# Substitutions in a minibinder against reactive intermediate/imine deaminase

A proline lodged in a helix is the most distinctive residue of this site on the target, a reactive intermediate/imine deaminase from Actinomycetes. Around it, helices and loops present a mix of nonpolar, polar and charged side chains.

Target sequence: MIEEIATKNIAPLEVPLTHVVRAGDFVYLSGQIAVRADGTLVTNDFAAETRAVLDNIKAGVEAAGGTLADVSKTTVFLLNATLFEPMNVVYREYFSKPFPARSTIVAPLSNPDLRIEIEAVAYIPRNG

The starting minibinder, 63 residues long: GFKFTEKFKKNALEVVDDTEKVLKETKDPKEQFERIKEIFKKYGLDEEYSDEEIKEYWEEFPR

Backbone model:
Amino acid sequence: MIEEIATKNIAPLEVPLTHVVRAGDFVYLSGQIAVRADGTLVTNDFAAETRAVLDNIKAGVEAAGGTLADVSKTTVFLLNATLFEPMNVVYREYFSKPFPARSTIVAPLSNPDLRIEIEAVAYIPRNG
Amino acid sequence: GFKFTEKFKKNALEVVDDTEKVLKETKDPKEQFERIKEIFKKYGLDEEYSDEEIKEYWEEFPR
């Protein structure tokens, strides 16, 4: 029913989640955080943190055979509302029209050193 | 909460980068706030934000 997509360019985690799963034509990405593929945490530079998160989203969609243009929905978790417009500036570097549907919410993250997390859904039909 | 003008949006990454440097370079809250006001002045944002609004930005900005 669901299928795990192997991700070579996203740091592996030892927690009960899968970075990328496919369910039919839809691909679901776990919330991505500011960690580079080599496991290095990106901190103290919000633009770089946001780019690291979006690079992970890109890597996940590409592992499933798609591109960022196939992302249909994102949910953005920000530590604070002051980061909303800075996030948008970086976000526009990765997405163009038509933009994914998006929810943006302010909430503490599970790791207190993090300020942004993004989960995504992509539409990548298997039978073109 | 803090509201974004079009001029802020145009300079958002630069304002955040400069804010982060201030918070890293000094722990004195009075010095931090004065330097945040200088950041806003640098980008012409002091024309659109009162000192109280700049204080709100500074107080809300995550450390």

Every structure and every effect on binding described here is computed by a predictive model, not measured. Each variant is made from the current lead, the best design up to that point.

## Glutamine in place of Glu60

Q: Glu60 lies in the binder's third helix, and its contacts are unknown because the starting design cannot be placed reliably on the target. How would you describe the impact of glutamine here?

A: Negative, most likely, going by the prediction. The variant drops a negative charge at almost constant size, but it has no reliable placement either, so no contact explains the loss.

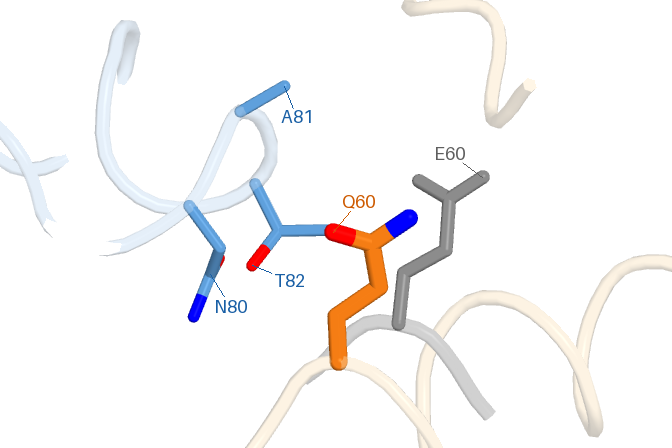
Glutamine in place of Glu60 near target Asn80, Ala81 and Thr82, with the old side chain gray, the new one orange and target residues blue. Only one of the repeated predictions is pictured each time, with dashes for its possible hydrogen bonds; a bond that most other predictions lack is treated as absent in the text.

## Valine in place of Phe4, glutamine in place of Glu60

Q: This variant pairs the same glutamine with valine at Phe4, a binder loop residue whose partners are also unknown. Should it bind worse than the current lead?

A: Yes, it is predicted to bind worse. Valine offers less nonpolar surface than phenylalanine, but the docking stays uncertain, and the glutamine is already unfavorable alone.

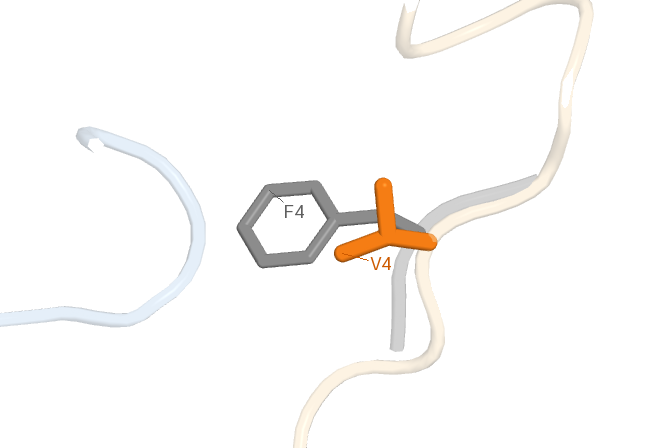
Valine in place of Phe4, with the old binder laid onto the new pose and no target residue close enough to draw.

## Alanine in place of Glu60

Q: Alanine trims the binder's Glu60, still without known partners, to a methyl group. Does that do anything to binding at all?

A: Not really, it is predicted to be neutral. Ala60 does take up a definite position, resting against target Asn80 and Leu83 while its backbone hydrogen-bonds to target Arg115. These contacts bring no clear advantage, and the substitution is not kept.

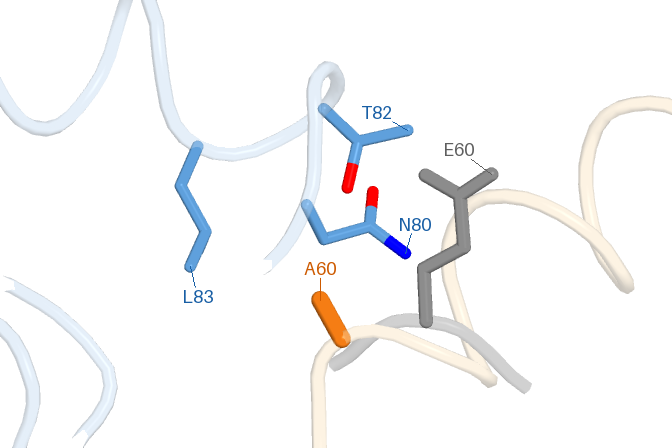
Alanine in place of Glu60 near target Asn80, Thr82 and Leu83, with the old binder laid onto the new pose.

## Isoleucine in place of Phe4, tyrosine in place of Leu13

Q: Neither Phe4 in the binder's loop nor Leu13 in its first helix has defined contacts. Is the effect on affinity of isoleucine and tyrosine, respectively, positive, negative or null?

A: Negative, as computed. One position loses an aromatic ring and the other gains one, but without a trustworthy complex, neither can be singled out.

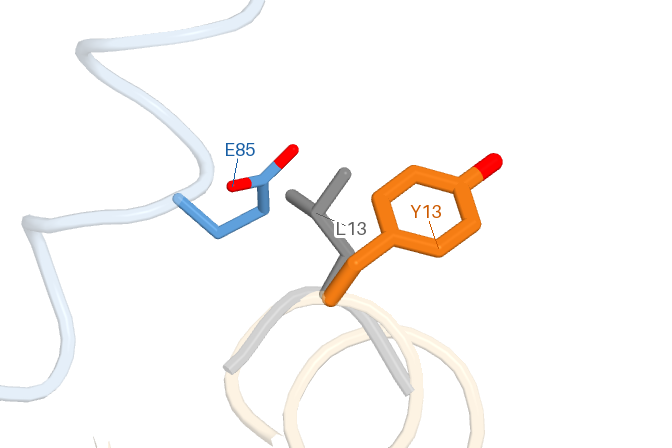
Tyrosine in place of Leu13 near target Glu85, with the old binder laid onto the new pose.

## Aspartate in place of Leu13, glutamine in place of Glu60

Q: With the partners of binder Leu13 and Glu60 unresolved, how would you describe the impact of making them aspartate and glutamine?

A: Most likely negative, according to the model, and the binding mode remains unclear. Aspartate is charged and forms helices less readily than leucine, which might add to the cost of the glutamine.

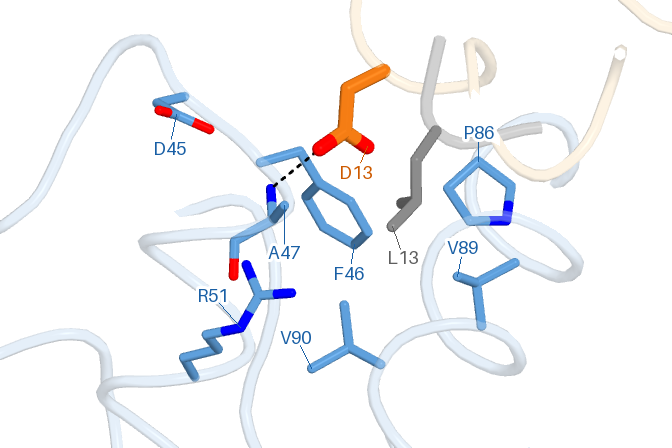
Aspartate in place of Leu13, with target residues including Ala47, Pro86, Val89 and Val90.

## Tryptophan in place of Pro62

Q: Pro62, at the end of the binder's third helix, has no assignable contacts. Should a variant with tryptophan there bind worse than the current lead?

A: Yes, weaker binding is expected. The large ring does not give the binder a settled position, and the structure offers no reason for the decline.

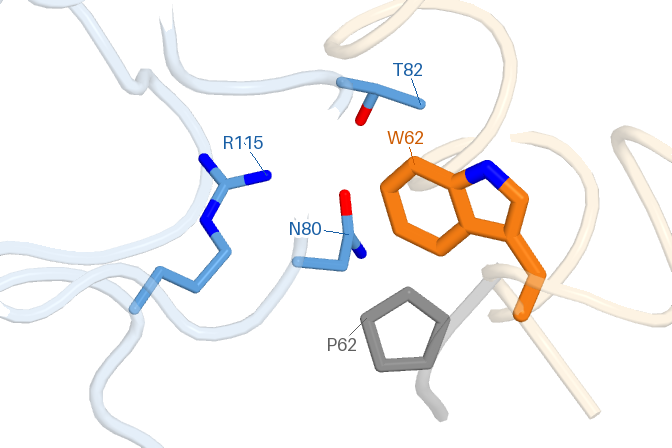
Tryptophan in place of Pro62 near target Asn80, Thr82 and Arg115, with the old binder laid onto the new pose.

## Lysine in place of Phe4

Q: What the binder's Phe4 touches is unresolved in the current lead. Does lysine in its place do anything to binding?

A: Yes, it weakens the predicted binding. The variant is not convincingly docked, but this single substitution suggests that the loop position prefers a nonpolar ring to a flexible, charged chain.

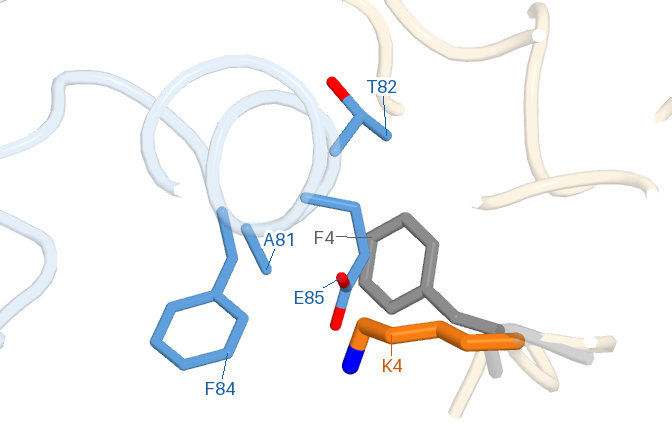
Lysine in place of Phe4, with target Ala81, Thr82, Phe84 and Glu85.

## Leucine in place of both Phe4 and Tyr57

Q: Leucine replaces two binder aromatics with undetermined contacts, Phe4 in the loop and Tyr57 in the third helix. Is the effect on affinity positive, negative or null?

A: Negative in the model, again with no dependable placement. Leucine is hydrophobic too, so ring size or shape may matter at one or both positions.

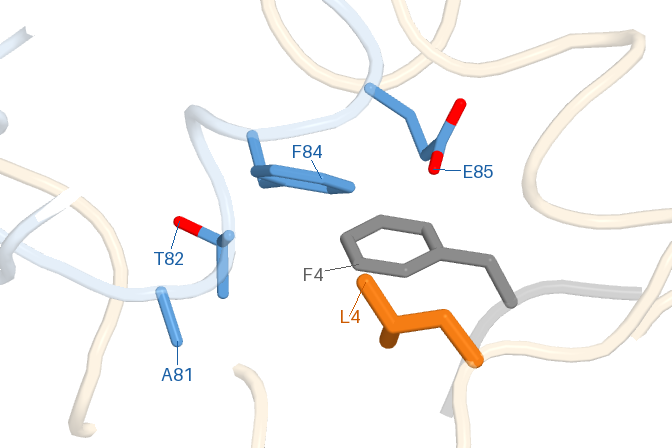
Leucine in place of Phe4, with target Ala81, Thr82, Phe84 and Glu85.

## Lysine in place of Glu20

Q: Glu20 sits in the binder's first helix, with no established partners. How would you describe the impact of reversing its charge with lysine?

A: Probably negative, as modelled. No contacts can be read from this variant, though the position may prefer an acid. The starting design remains the current lead.

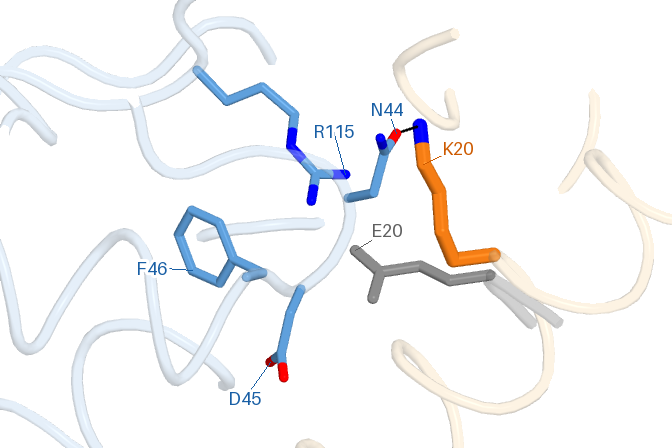
Lysine in place of Glu20, with target Asn44, Asp45, Phe46 and Arg115.

## Lysine in place of Asp17

Q: Asp17, one turn earlier in the same helix, likewise has no known partners. Should a variant with lysine there bind worse than the current lead?

A: No, it is predicted to bind better, and it becomes the current lead. The binder now has a defined position, although Lys17 itself holds no consistent contact. Swapping an acid for a base plausibly eases repulsion from acidic target residues such as Asp45.

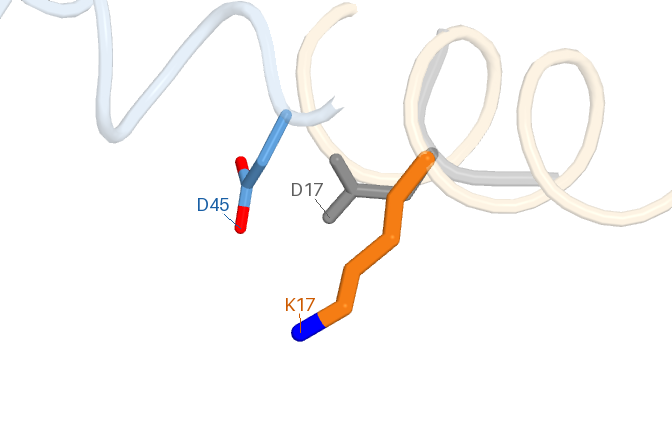
Lysine in place of Asp17, with target Asp45.

## Valine in place of Ile54, tyrosine in place of Phe61

Q: In the binder's third helix, Ile54 has no lasting contact with the target, while Phe61 leans on target Leu83. Does making them valine and tyrosine do anything to binding?

A: Not really, the prediction is about the same, and neither is kept. Val54 stays out of contact and Tyr61 still meets Leu83, presumably because the ring survives. Elsewhere, binder Glu20 stops touching target Asp45 and leaves the like charge of target Glu49, changes that may offset each other.

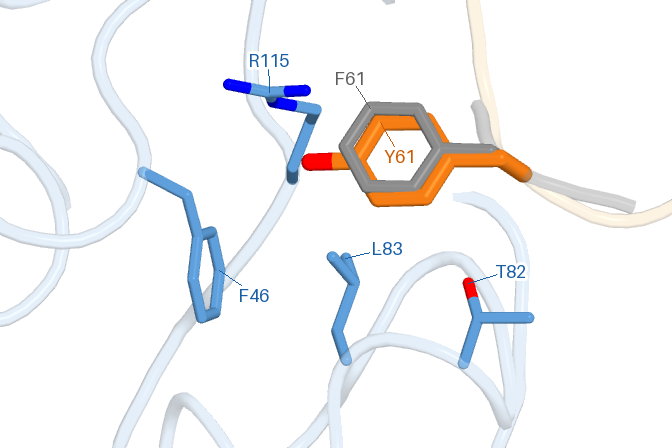
Tyrosine in place of Phe61, with target Phe46, Thr82, Leu83 and Arg115.

## Tyrosine in place of Leu13, glycine in place of Phe61

Q: Binder Leu13 nestles among target Ala47, Pro86, Val89 and Val90, and binder Phe61 covers target Leu83. Is the effect of tyrosine and glycine, respectively, positive, negative or null?

A: Strongly negative for predicted affinity, and the binder loses its defined placement. Tyrosine may be too bulky for leucine's nonpolar patch, while glycine removes a ring and can loosen a helix. Either or both could be responsible.

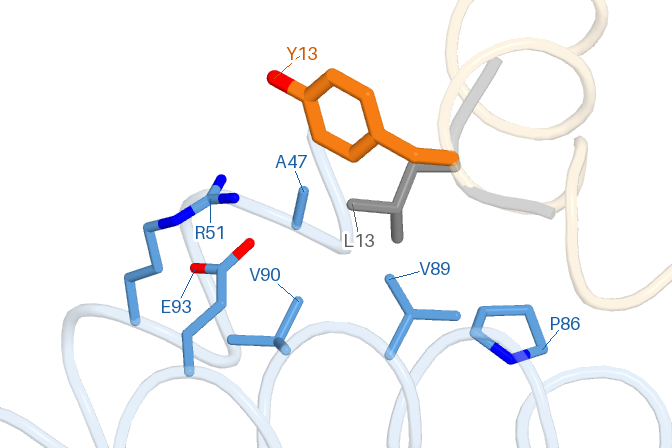
Tyrosine in place of Leu13 near target Ala47, Pro86, Val89 and Val90, with the variant laid onto the earlier design's pose.

## Arginine in place of Lys3, isoleucine in place of Val15

Q: Neither Lys3 in the binder's loop nor Val15 in its first helix touches the target consistently. How would you describe the impact of arginine and isoleucine there?

A: Positive, most likely, as computed, and both are carried forward. Neither new side chain engages the target steadily, so contacts do not explain the gain. Isoleucine might fill out the binder's own core, but neither substitution is tested alone.

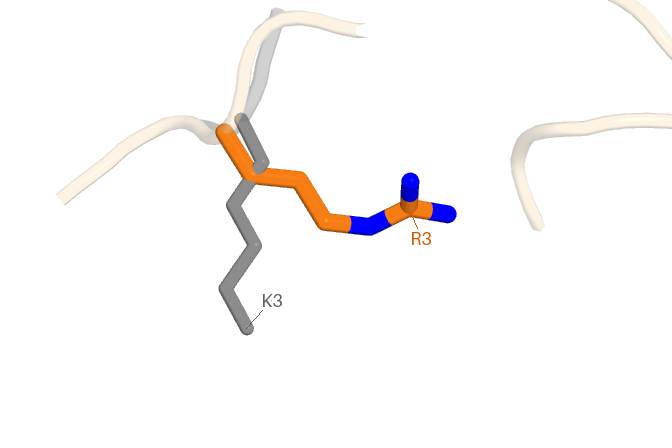
Arginine in place of Lys3, with no target residue close enough to draw.

## Lysine in place of Pro62

Q: Binder Pro62 now lies against target Leu79, Asn80, Leu83 and Arg115. Should a variant with lysine there bind worse than the current lead?

A: No, better binding is expected, and the lysine is kept. Lys62 gives up proline's contacts, but binder Glu60 gains packing against target Asn80 and Ala81 and a hydrogen bond to the Ala81 backbone. The helix end may settle differently with a flexible, polar residue here. Removing proline is not always enough, since tryptophan is unfavorable in the starting design.

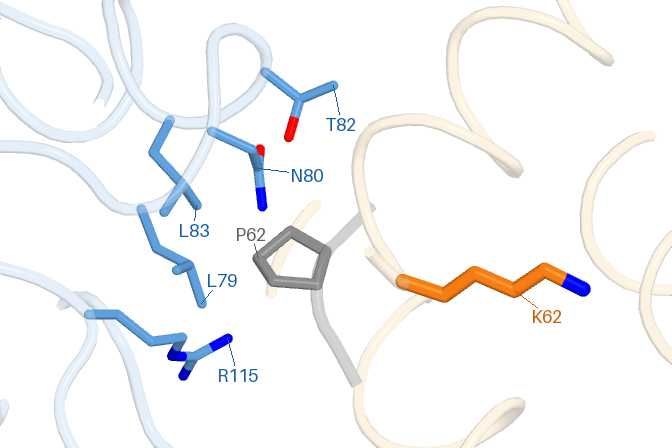
Lysine in place of Pro62, with target Leu79, Asn80, Thr82, Leu83 and Arg115.

## Alanine in place of Thr19, glutamine in place of Glu60

Q: Thr19, in the binder's first helix, has no regular target partner. Binder Glu60 touches target Asn80, Ala81 and Thr82, with hydrogen bonds from its backbone to Asn80 and from its side chain to the Ala81 backbone. Does making them alanine and glutamine do anything to binding?

A: Yes, it strengthens the modelled binding, and both join the current lead. Ala19 stays off the target. Gln60 keeps the Asn80 bond and the packing with Asn80 and Thr82 but lets go of Ala81, and binder Phe61 loses a backbone hydrogen bond to Asn80.

These losses do not explain an improvement. Alanine may stabilize its helix, or shedding a negative charge may suit a rather acidic site. The glutamine alone is unfavorable in the starting design, so either its effect depends on context or the alanine outweighs it.

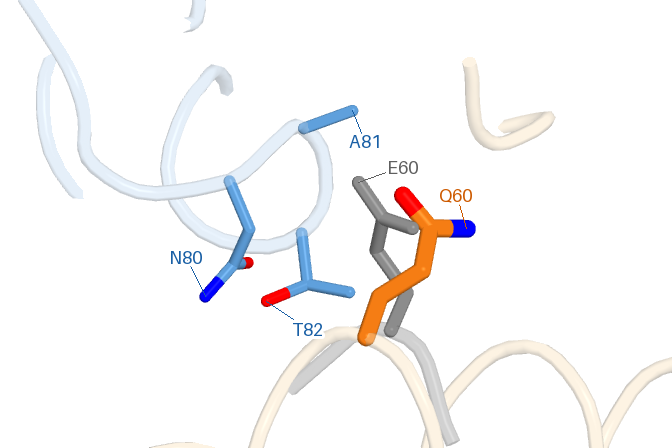
Glutamine in place of Glu60, with target Asn80, Ala81 and Thr82.

## Leucine in place of Glu20

Q: Binder Glu20 forms a salt bridge with target Arg115 and a hydrogen bond to the backbone of target Phe46. It also touches target Asp45 and lies near target Glu49, both like charges. Is the effect of leucine here positive, negative or null?

A: Negative, with a large predicted loss of affinity. Leu20 rests against Asp45 and Phe46 but can form neither the salt bridge nor the hydrogen bond. Those interactions appear to be worth more than relief from the neighboring acids.

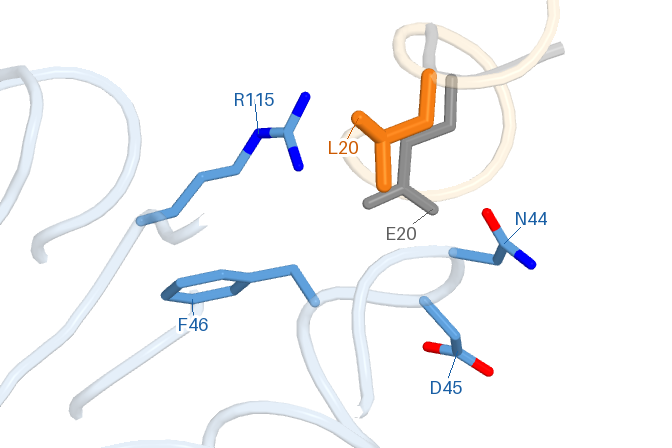
Leucine in place of Glu20, with target Asn44, Asp45, Phe46 and Arg115.

## Arginine in place of Glu20

Q: Arginine puts a positive charge where binder Glu20 pairs with target Arg115, beside target Asp45 and Glu49. How would you describe its impact?

A: Most likely very negative, by the prediction. Arg20 hydrogen-bonds to target Asn44 but presses against the like-charged Arg115. Binder Gln60 also loses its packing with target Asn80 and Thr82, and binder Phe61 comes off target Leu83, suggesting that repulsion shifts the whole binder. Lysine, leucine and arginine all point to a preference for an acid here.

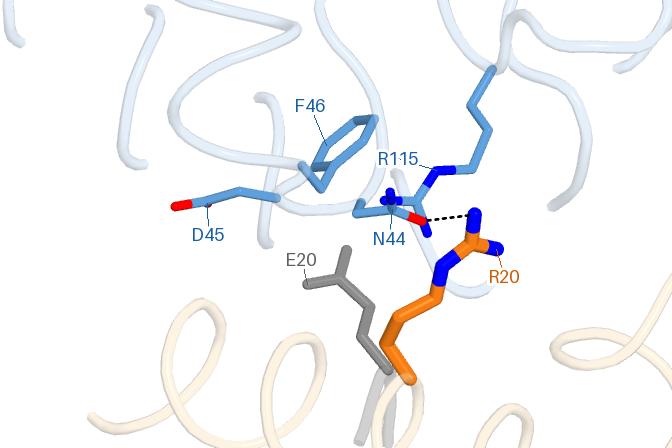
Arginine in place of Glu20, with target Asn44, Asp45, Phe46 and Arg115.

## The final design and what this target favors

The best design overall carries arginine in place of Lys3, isoleucine in place of Val15, lysine in place of Asp17, alanine in place of Thr19, glutamine in place of Glu60 and lysine in place of Pro62. It is predicted to bind far better than the starting design, with a confidently modelled interface.

Final sequence: GFRFTEKFKKNALEIVKDAEKVLKETKDPKEQFERIKEIFKKYGLDEEYSDEEIKEYWEQFKR

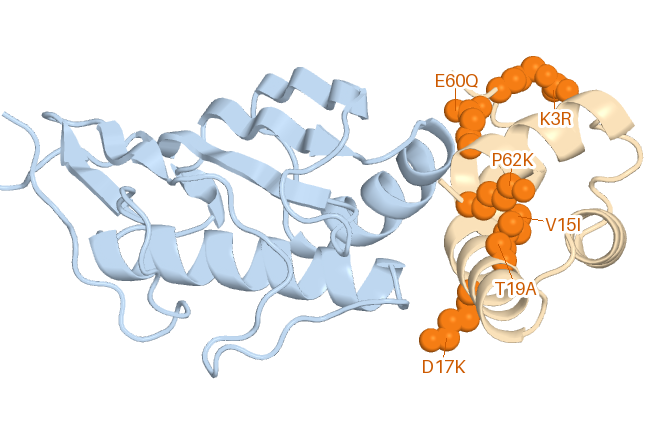
The whole final complex, with the target pale blue, the binder pale orange and side chains that differ from the start as orange spheres.

The predictions favor compact nonpolar side chains around the target's helical proline, Pro86. Binder Ala12, Leu13 and Val16 all meet it, and Leu13 also reaches target Ala47, Val89 and Val90. Aromatic residues cover the adjoining stretch: binder Phe4 lies on target Thr82, Phe84 and Glu85, binder Tyr57 on Thr82, and binder Phe61 on target Leu83, where tyrosine also seems tolerated. Binder Lys9 adds packing against Glu85, and binder Gln60 holds target Asn80 through its backbone.

Charge is best matched position by position. The predictions favor lysine at binder position 17, which forms a salt bridge with target Asp45 in the final design, but glutamate just one turn away at position 20, facing target Arg115 and the Phe46 backbone. Positions without steady contacts deserve attention too, as with lysine in place of the binder's Pro62.

The predictions argue against a basic or nonpolar residue at binder position 20 and, in the starting design, against lysine at 4 or tryptophan at 62. Tyrosine or aspartate at 13, aliphatic residues at 4, leucine at 57 and glycine at 61 also look risky, although each appears only alongside another substitution.